The surface this nanobody covers is a patch of β-strands and their neighboring loops on a C-type lysozyme inhibitor domain-containing protein from Alphaproteobacteria. Aromatic side chains lie on the strands, with charged and small polar residues around them. All the structures and binding outcomes here come from computational prediction rather than measurement.

Target sequence: MKRVLIGLVAALSVAACDKPKESNAIIRTCGDYDVEITLSDTGDTINATINGDAATLNHAISASGARYVGVLNDTDVTLWNKGEDWTLFLGDDDTAVAIECVAK

Starting nanobody (VHH): QVKLQESGGGLVQPGGSLRLSCASSVPRLRNYYMGWYRQAPGKQRELVAGIIGDGLITYADSVKGRFTISRDDAKNTVFLQMNSLTTEDTAVYYCNAEKVLSSSPRQYWGQGTQVTVSS

Numbering runs sequentially along each chain, with no antibody scheme. At the start, the binder's Y33, V100 and L101 cover the target's aromatic pair, W80 and F89. CDR1 also reaches the loop around target A96, CDR2 sits near target D85 and E100, and CDR3 meets the target's I61–S64 loop. Every substitution is in the binder, and each mutant is built on and compared with the baseline, meaning the best design so far.

The first mutant combines Y33I in CDR1 with K99R in CDR3, and the predicted outcome is a large decline in binding. The tyrosine rests against target W80 and K82 and the lysine forms a salt bridge with target D93, but the mutant cannot be placed reliably. Arginine keeps the charge while isoleucine gives up the ring, so I suspect Y33I, though this pair cannot establish that.

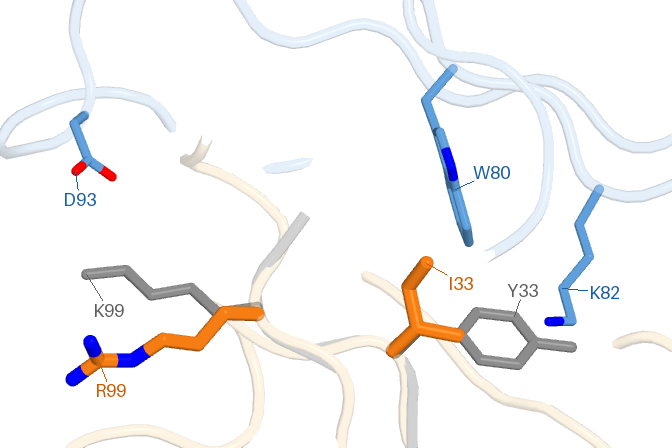
Y33I and K99R overlaid on the earlier pose near target W80, K82 and D93, with old side chains gray, new ones orange and target residues blue. The close-ups each come from a single predicted structure, whose polar contacts are dashed; the text goes by what most predictions agree on, which may be fewer bonds.

By the model's reckoning, L56H in CDR2 binds about as well as the baseline. Leucine lies against target D85 and E100, while histidine leaves D85 and hydrogen bonds to E100. A polar ring suits this acidic edge, but the trade looks even, and leucine stays.

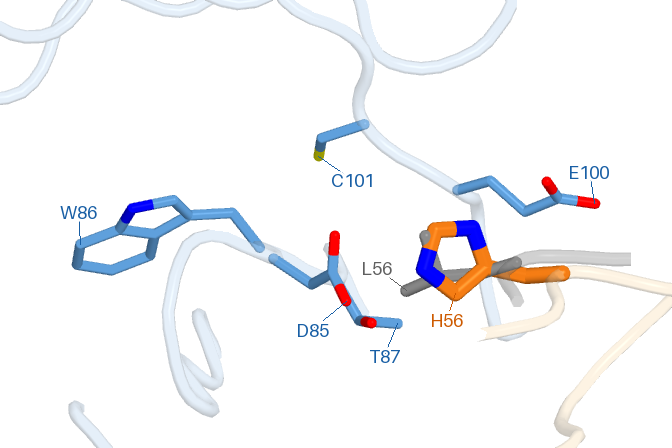
L56H with target D85, W86, T87 and E100.

For S104V in CDR3, the predicted verdict is favorable. Neither serine nor valine holds a steady contact with the target, although the binder's N31 now touches target F89. The contacts do not really explain the gain, which may come from β-branched valine restricting the loop's shape. S104V joins the baseline.

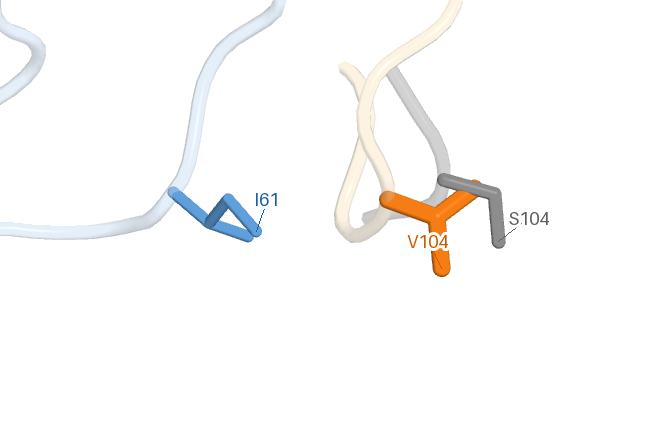
S104V with target I61.

With E98R and S102Q, both in CDR3, modelled binding deteriorates sharply, and no dependable pose emerges. In the baseline, the glutamate hydrogen bonds to the backbone of target A63 and S64 and to the S64 side chain, while S102 bonds through its own backbone to target R67. Arginine cannot replace a carboxylate as an acceptor and glutamine adds bulk, so either could be responsible.

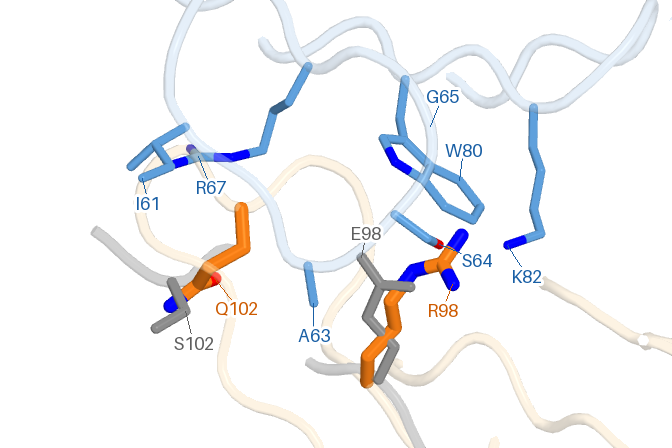
E98R and S102Q overlaid on the earlier pose near target A63, S64, R67 and K82.

The next mutant pairs I52M in CDR2 with S102G in CDR3, and the predicted result is a large improvement. Methionine keeps isoleucine's contact with target W80 and trades target A98 for F89, so its flexible, nonpolar chain spans both rings. Glycine keeps the backbone hydrogen bond to target R67 and adds one to T78, perhaps because the loop can lie closer.

Elsewhere, the binder's Y33 gains target S64 and its L56 gains W80 and K82, while hydrogen bonds from binder L56, T58 and V100 disappear. Better coverage of the rings may outweigh those losses. The credit cannot be divided, and both substitutions enter the baseline.

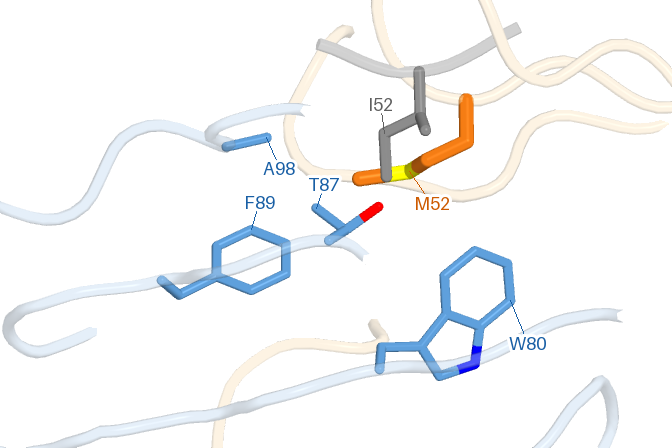
I52M with target W80, T87, F89 and A98.

Y33W is reckoned a far weaker binder than the baseline. Tryptophan touches the same target residues as tyrosine, S64, W80 and K82, so its own contacts do not explain the drop. The binder's L101 gains target D93, but its L56 and T58 both lose K82, which hints that the larger ring disturbs the fit around that lysine.

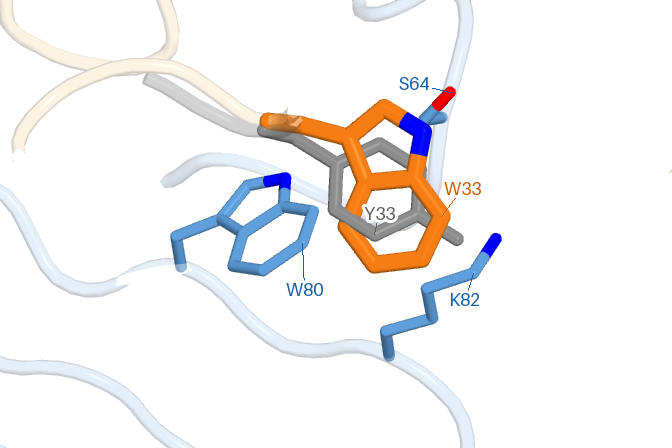
Y33W with target S64, W80 and K82.

Looking at R28I in CDR1, the computed verdict is strongly unfavorable. Arginine hydrogen bonds to the backbone of target D94 and A96, and with isoleucine the complex has no trustworthy arrangement. A short, nonpolar side chain is plausibly a poor match for a loop bearing the target's acidic D93 and D94.

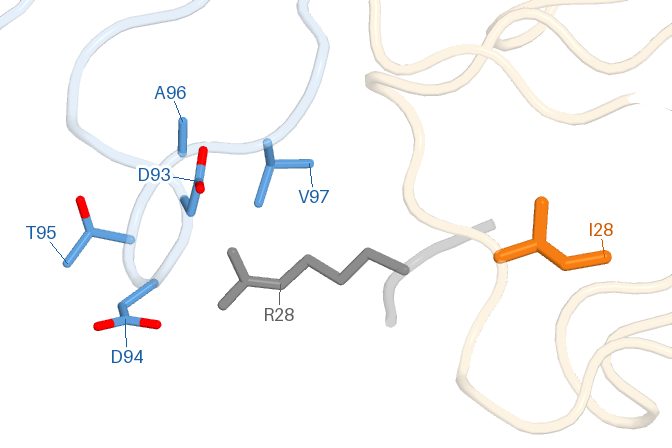
R28I overlaid on the earlier pose beside the target's D93–V97 loop.

With V100L and G102Y in CDR3, predicted binding falls steeply, and the mutant's placement is uncertain. The baseline valine sits on target W80 and F89, and the glycine backbone bonds to target R67 and T78. Both substitutions add volume where the loop meets the strands, so crowding is a reasonable guess, though neither is tested alone.

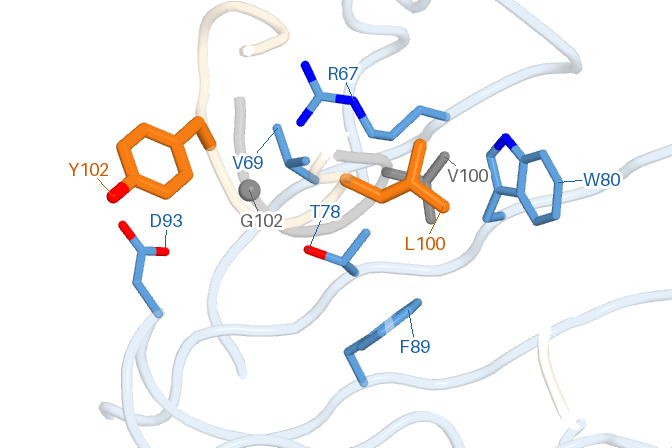
V100L and G102Y with target R67, T78, W80 and F89.

E98S is made on its own, and the computed outcome is a large decline, with no reliable pose. Serine is uncharged and probably too short to reproduce glutamate's hydrogen bonds to target A63 and S64. Together with the earlier mutant containing E98R, this suggests the loop needs an acceptor with glutamate's reach.

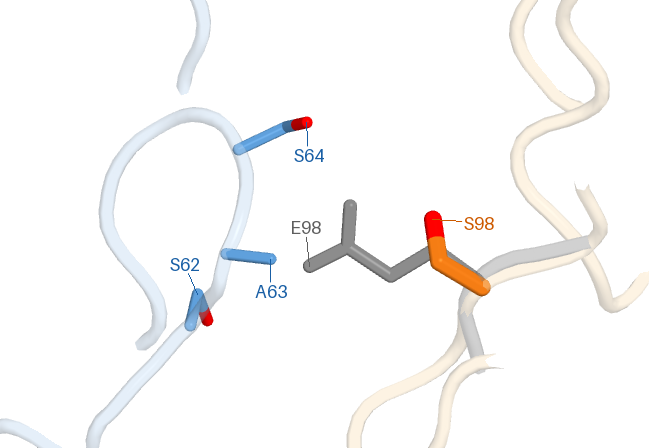
E98S overlaid on the earlier pose near target S62, A63 and S64.

The mutant carrying Y33R in CDR1 and S103L in CDR3 is predicted to bind far more weakly than the baseline. Tyrosine covers target S64, W80 and K82 and serine touches target V69, but where their replacements sit is unresolved. Arginine would put a positive charge beside K82, and leucine may be too bulky next to V69.

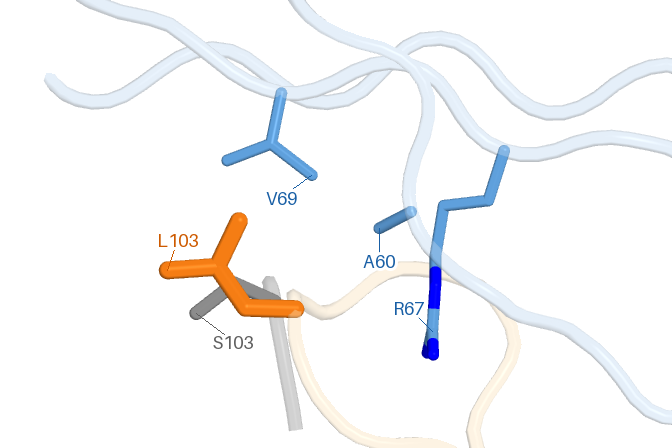
S103L overlaid on the earlier pose near target A60, R67 and V69.

For R30L with Y33L, both in CDR1, the modelled verdict is heavily unfavorable, again without a credible pose. The baseline arginine leans on target V97. Leucine removes its charge, and at position 33 offers neither a flat ring nor a hydroxyl to W80 and K82. The blame cannot be assigned, but replacing Y33 is a recurring feature of poor predictions.

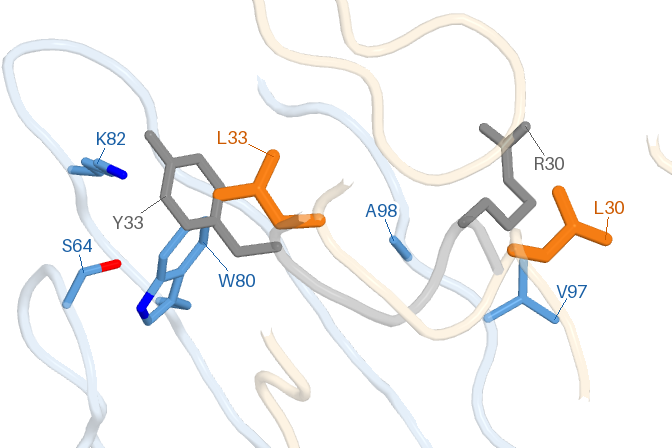
R30L and Y33L with target S64, W80, K82 and V97.

With N31S in CDR1 and G55N in CDR2, expected binding deteriorates. N31 hydrogen bonds to the backbone of target A96 and A98 and touches F89 and V97, whereas the shorter serine holds no steady contact. Position 55 only grazes the target with either residue. The binder shifts, its M52 and L56 leave target W80, and new contacts such as binder Y37 bonding to K82 apparently do not compensate. Asparagine 31 may help hold the binder in register.

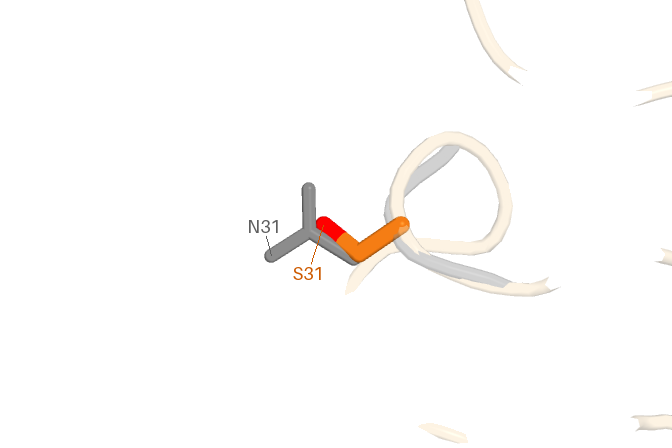
N31S with the old binder overlaid on the new pose and no target residue close enough to draw.

The change L101R is made in CDR3, and the predicted outcome is a decline. Leucine contacts target F89 and A96. Arginine keeps F89, exchanges A96 for T78 and hydrogen bonds to the D93 backbone, while the binder's S103 loses target V69. That bond may not repay the cost of pressing a charged side chain into a partly nonpolar site.

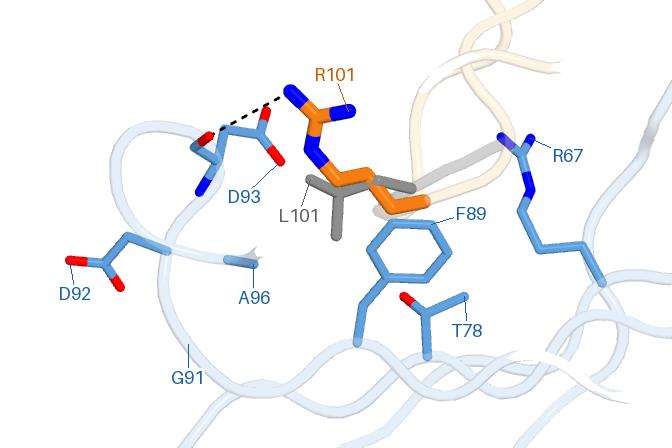
L101R with target T78, F89, D93 and A96.

By the model's estimate, L56V in CDR2 with Q107F in CDR3 gives a much weaker binder. Leucine reaches target W80, K82 and D85, but the shorter valine reaches only D85. Phenylalanine touches target A63 just as glutamine does, and the binder's D54 gains a hydrogen bond to target T87. Lost coverage of W80 and K82 is the most visible cost, although Q107F could contribute.

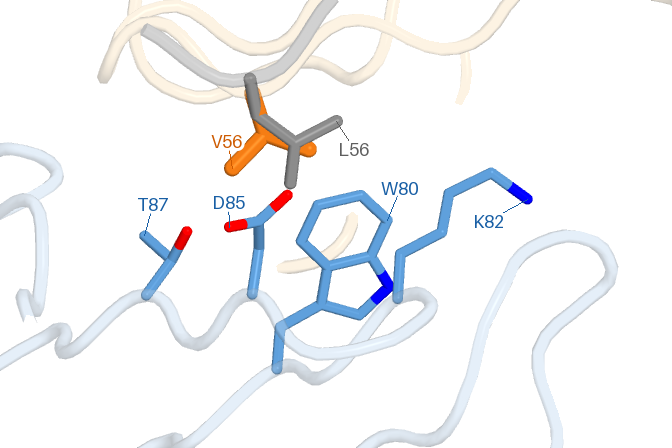
L56V with target W80, K82, D85 and T87.

Taking R28N in CDR1 together with M52Y in CDR2, the predicted verdict is strongly unfavorable. Asparagine loses arginine's hold on the target's D94 and A96, and tyrosine keeps target F89 but swaps W80 for A98. The binder moves, and its N31 loses F89 and the backbone bonds to A96 and A98. Even a new salt bridge from binder E98 to target K82 seems unable to offset the loosening of CDR1.

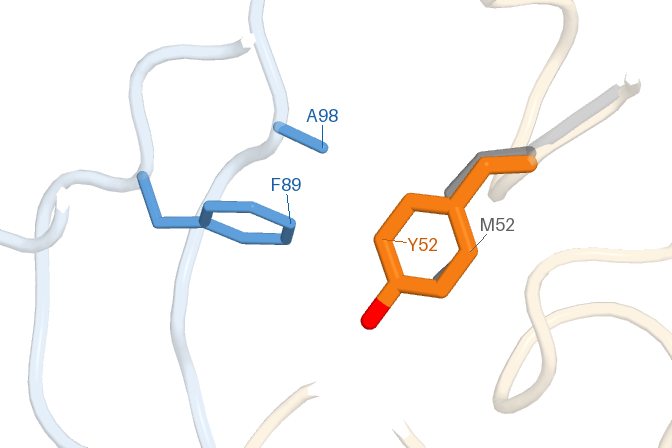
M52Y with target F89 and A98, the old binder overlaid on the new pose.

With G55R in CDR2 and L101F in CDR3, computed binding improves. Glycine only brushes target E100, whereas arginine makes a salt bridge and a backbone hydrogen bond with it and lies against target V102. Phenylalanine retains leucine's contacts with target F89 and A96 and adds T78 and D93, filling the site without a charge. The binder's K99 loses a backbone bond to target R67, and its S103 leaves V69. Either substitution could be helping, and both go into the baseline.

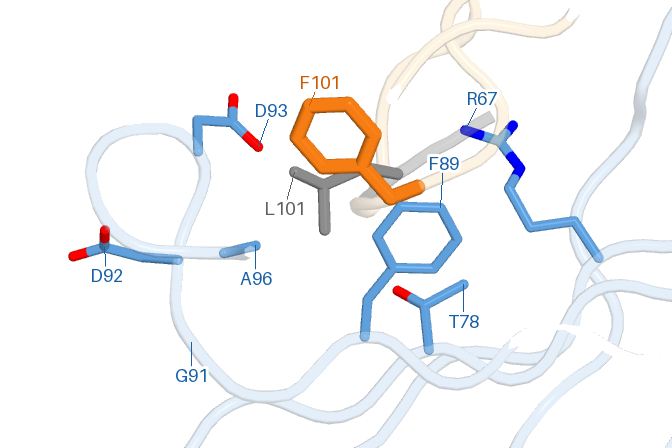
L101F with target T78, F89, D93 and A96.

Next comes M52D, for which the prediction is a large decline. Methionine bridges target W80 and F89, and the aspartate mutant has no well-defined pose. Burying a short carboxylate against those rings would strip away its water with little in return, which is the likely problem.

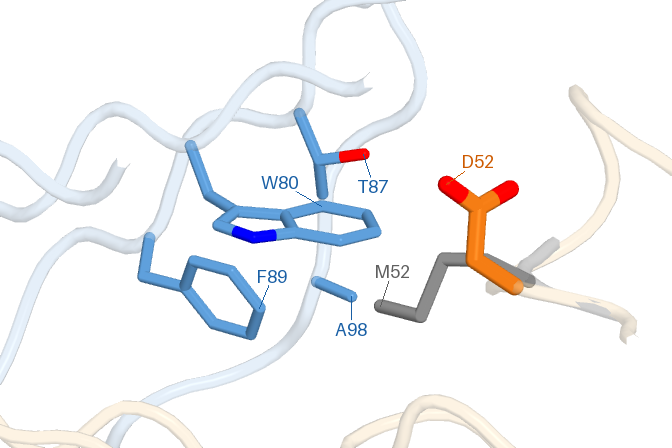
M52D overlaid on the earlier pose near target W80, T87, F89 and A98.

The CDR2 mutant with D54N and L56W is modelled as a weaker binder than the baseline. Asparagine keeps the backbone bond to target E100 and removes a nearby like charge, which looks helpful in principle. Tryptophan keeps target D85, adds V102 and bonds to the W86 backbone, but gives up W80 and K82. That loss may dominate, so D54N alone remains an open question.

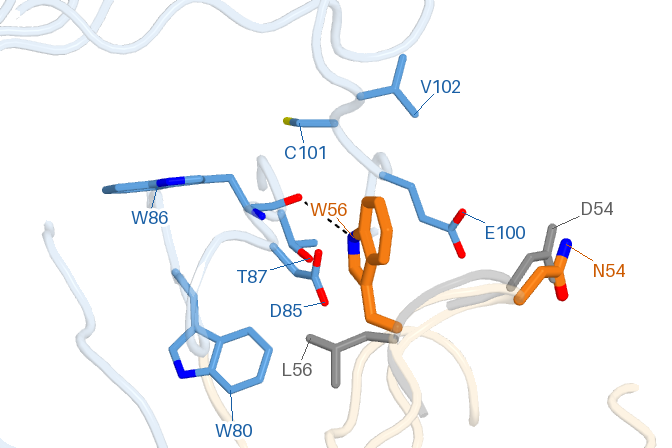
D54N and L56W with target W80, D85, W86, E100 and V102.

For R28K in CDR1 with P105S in CDR3, the predicted verdict is neutral, and the baseline stays. Arginine here bonds to the target's A96 backbone and touches V97, while lysine makes no steady contact. Proline skims target I61 and R67, and serine settles against S62. Since lysine is tolerated and the isoleucine and asparagine mutants fare badly, positive charge at 28 may matter more than a particular bond, unless P105S is masking a loss.

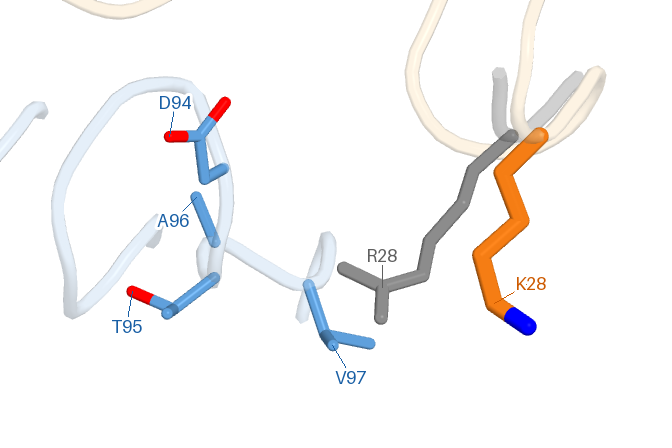
R28K with target D94, T95, A96 and V97.

The best design overall carries I52M, G55R, L101F, S102G and S104V. It is predicted to bind far better than the starting nanobody, and its interface is modelled with confidence.

Final sequence: QVKLQESGGGLVQPGGSLRLSCASSVPRLRNYYMGWYRQAPGKQRELVAGIMGDRLITYADSVKGRFTISRDDAKNTVFLQMNSLTTEDTAVYYCNAEKVFGSVPRQYWGQGTQVTVSS

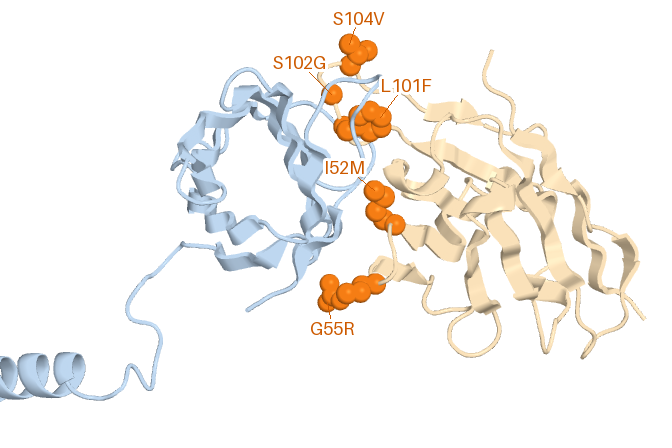
The whole final complex, with the target pale blue, the binder pale orange and side chains that differ from the start as orange spheres.

What the predictions favor on this target is well-fitted, uncharged coverage of W80 and F89. On the binder, that means tyrosine at 33, methionine at 52, valine at 100 and phenylalanine at 101, with leucine at 56 reaching W80 and K82. They also favor glycine at 102, whose backbone meets target R67 and T78, and valine at 104, which seems to act indirectly. The choices at 52, 55, 101 and 102 arrive in pairs, so their individual worth is uncertain.

Around that center, the favored binder has glutamate at 98 for the target's A63–S64 loop, asparagine at 31 for the backbone of target A96 and A98, and positive charges toward the acidic edges: R55 at target E100, K99 at D93, and arginine or perhaps lysine at 28.

The predictions argue against replacing the binder's Y33 or E98, putting charge at 52 or 101, removing it at 28, or pulling residue 56 off W80, and more tentatively against bulk at 100 and 102. A new hydrogen bond or salt bridge is no guarantee of progress, since several mutants gain one and are still predicted to bind more weakly.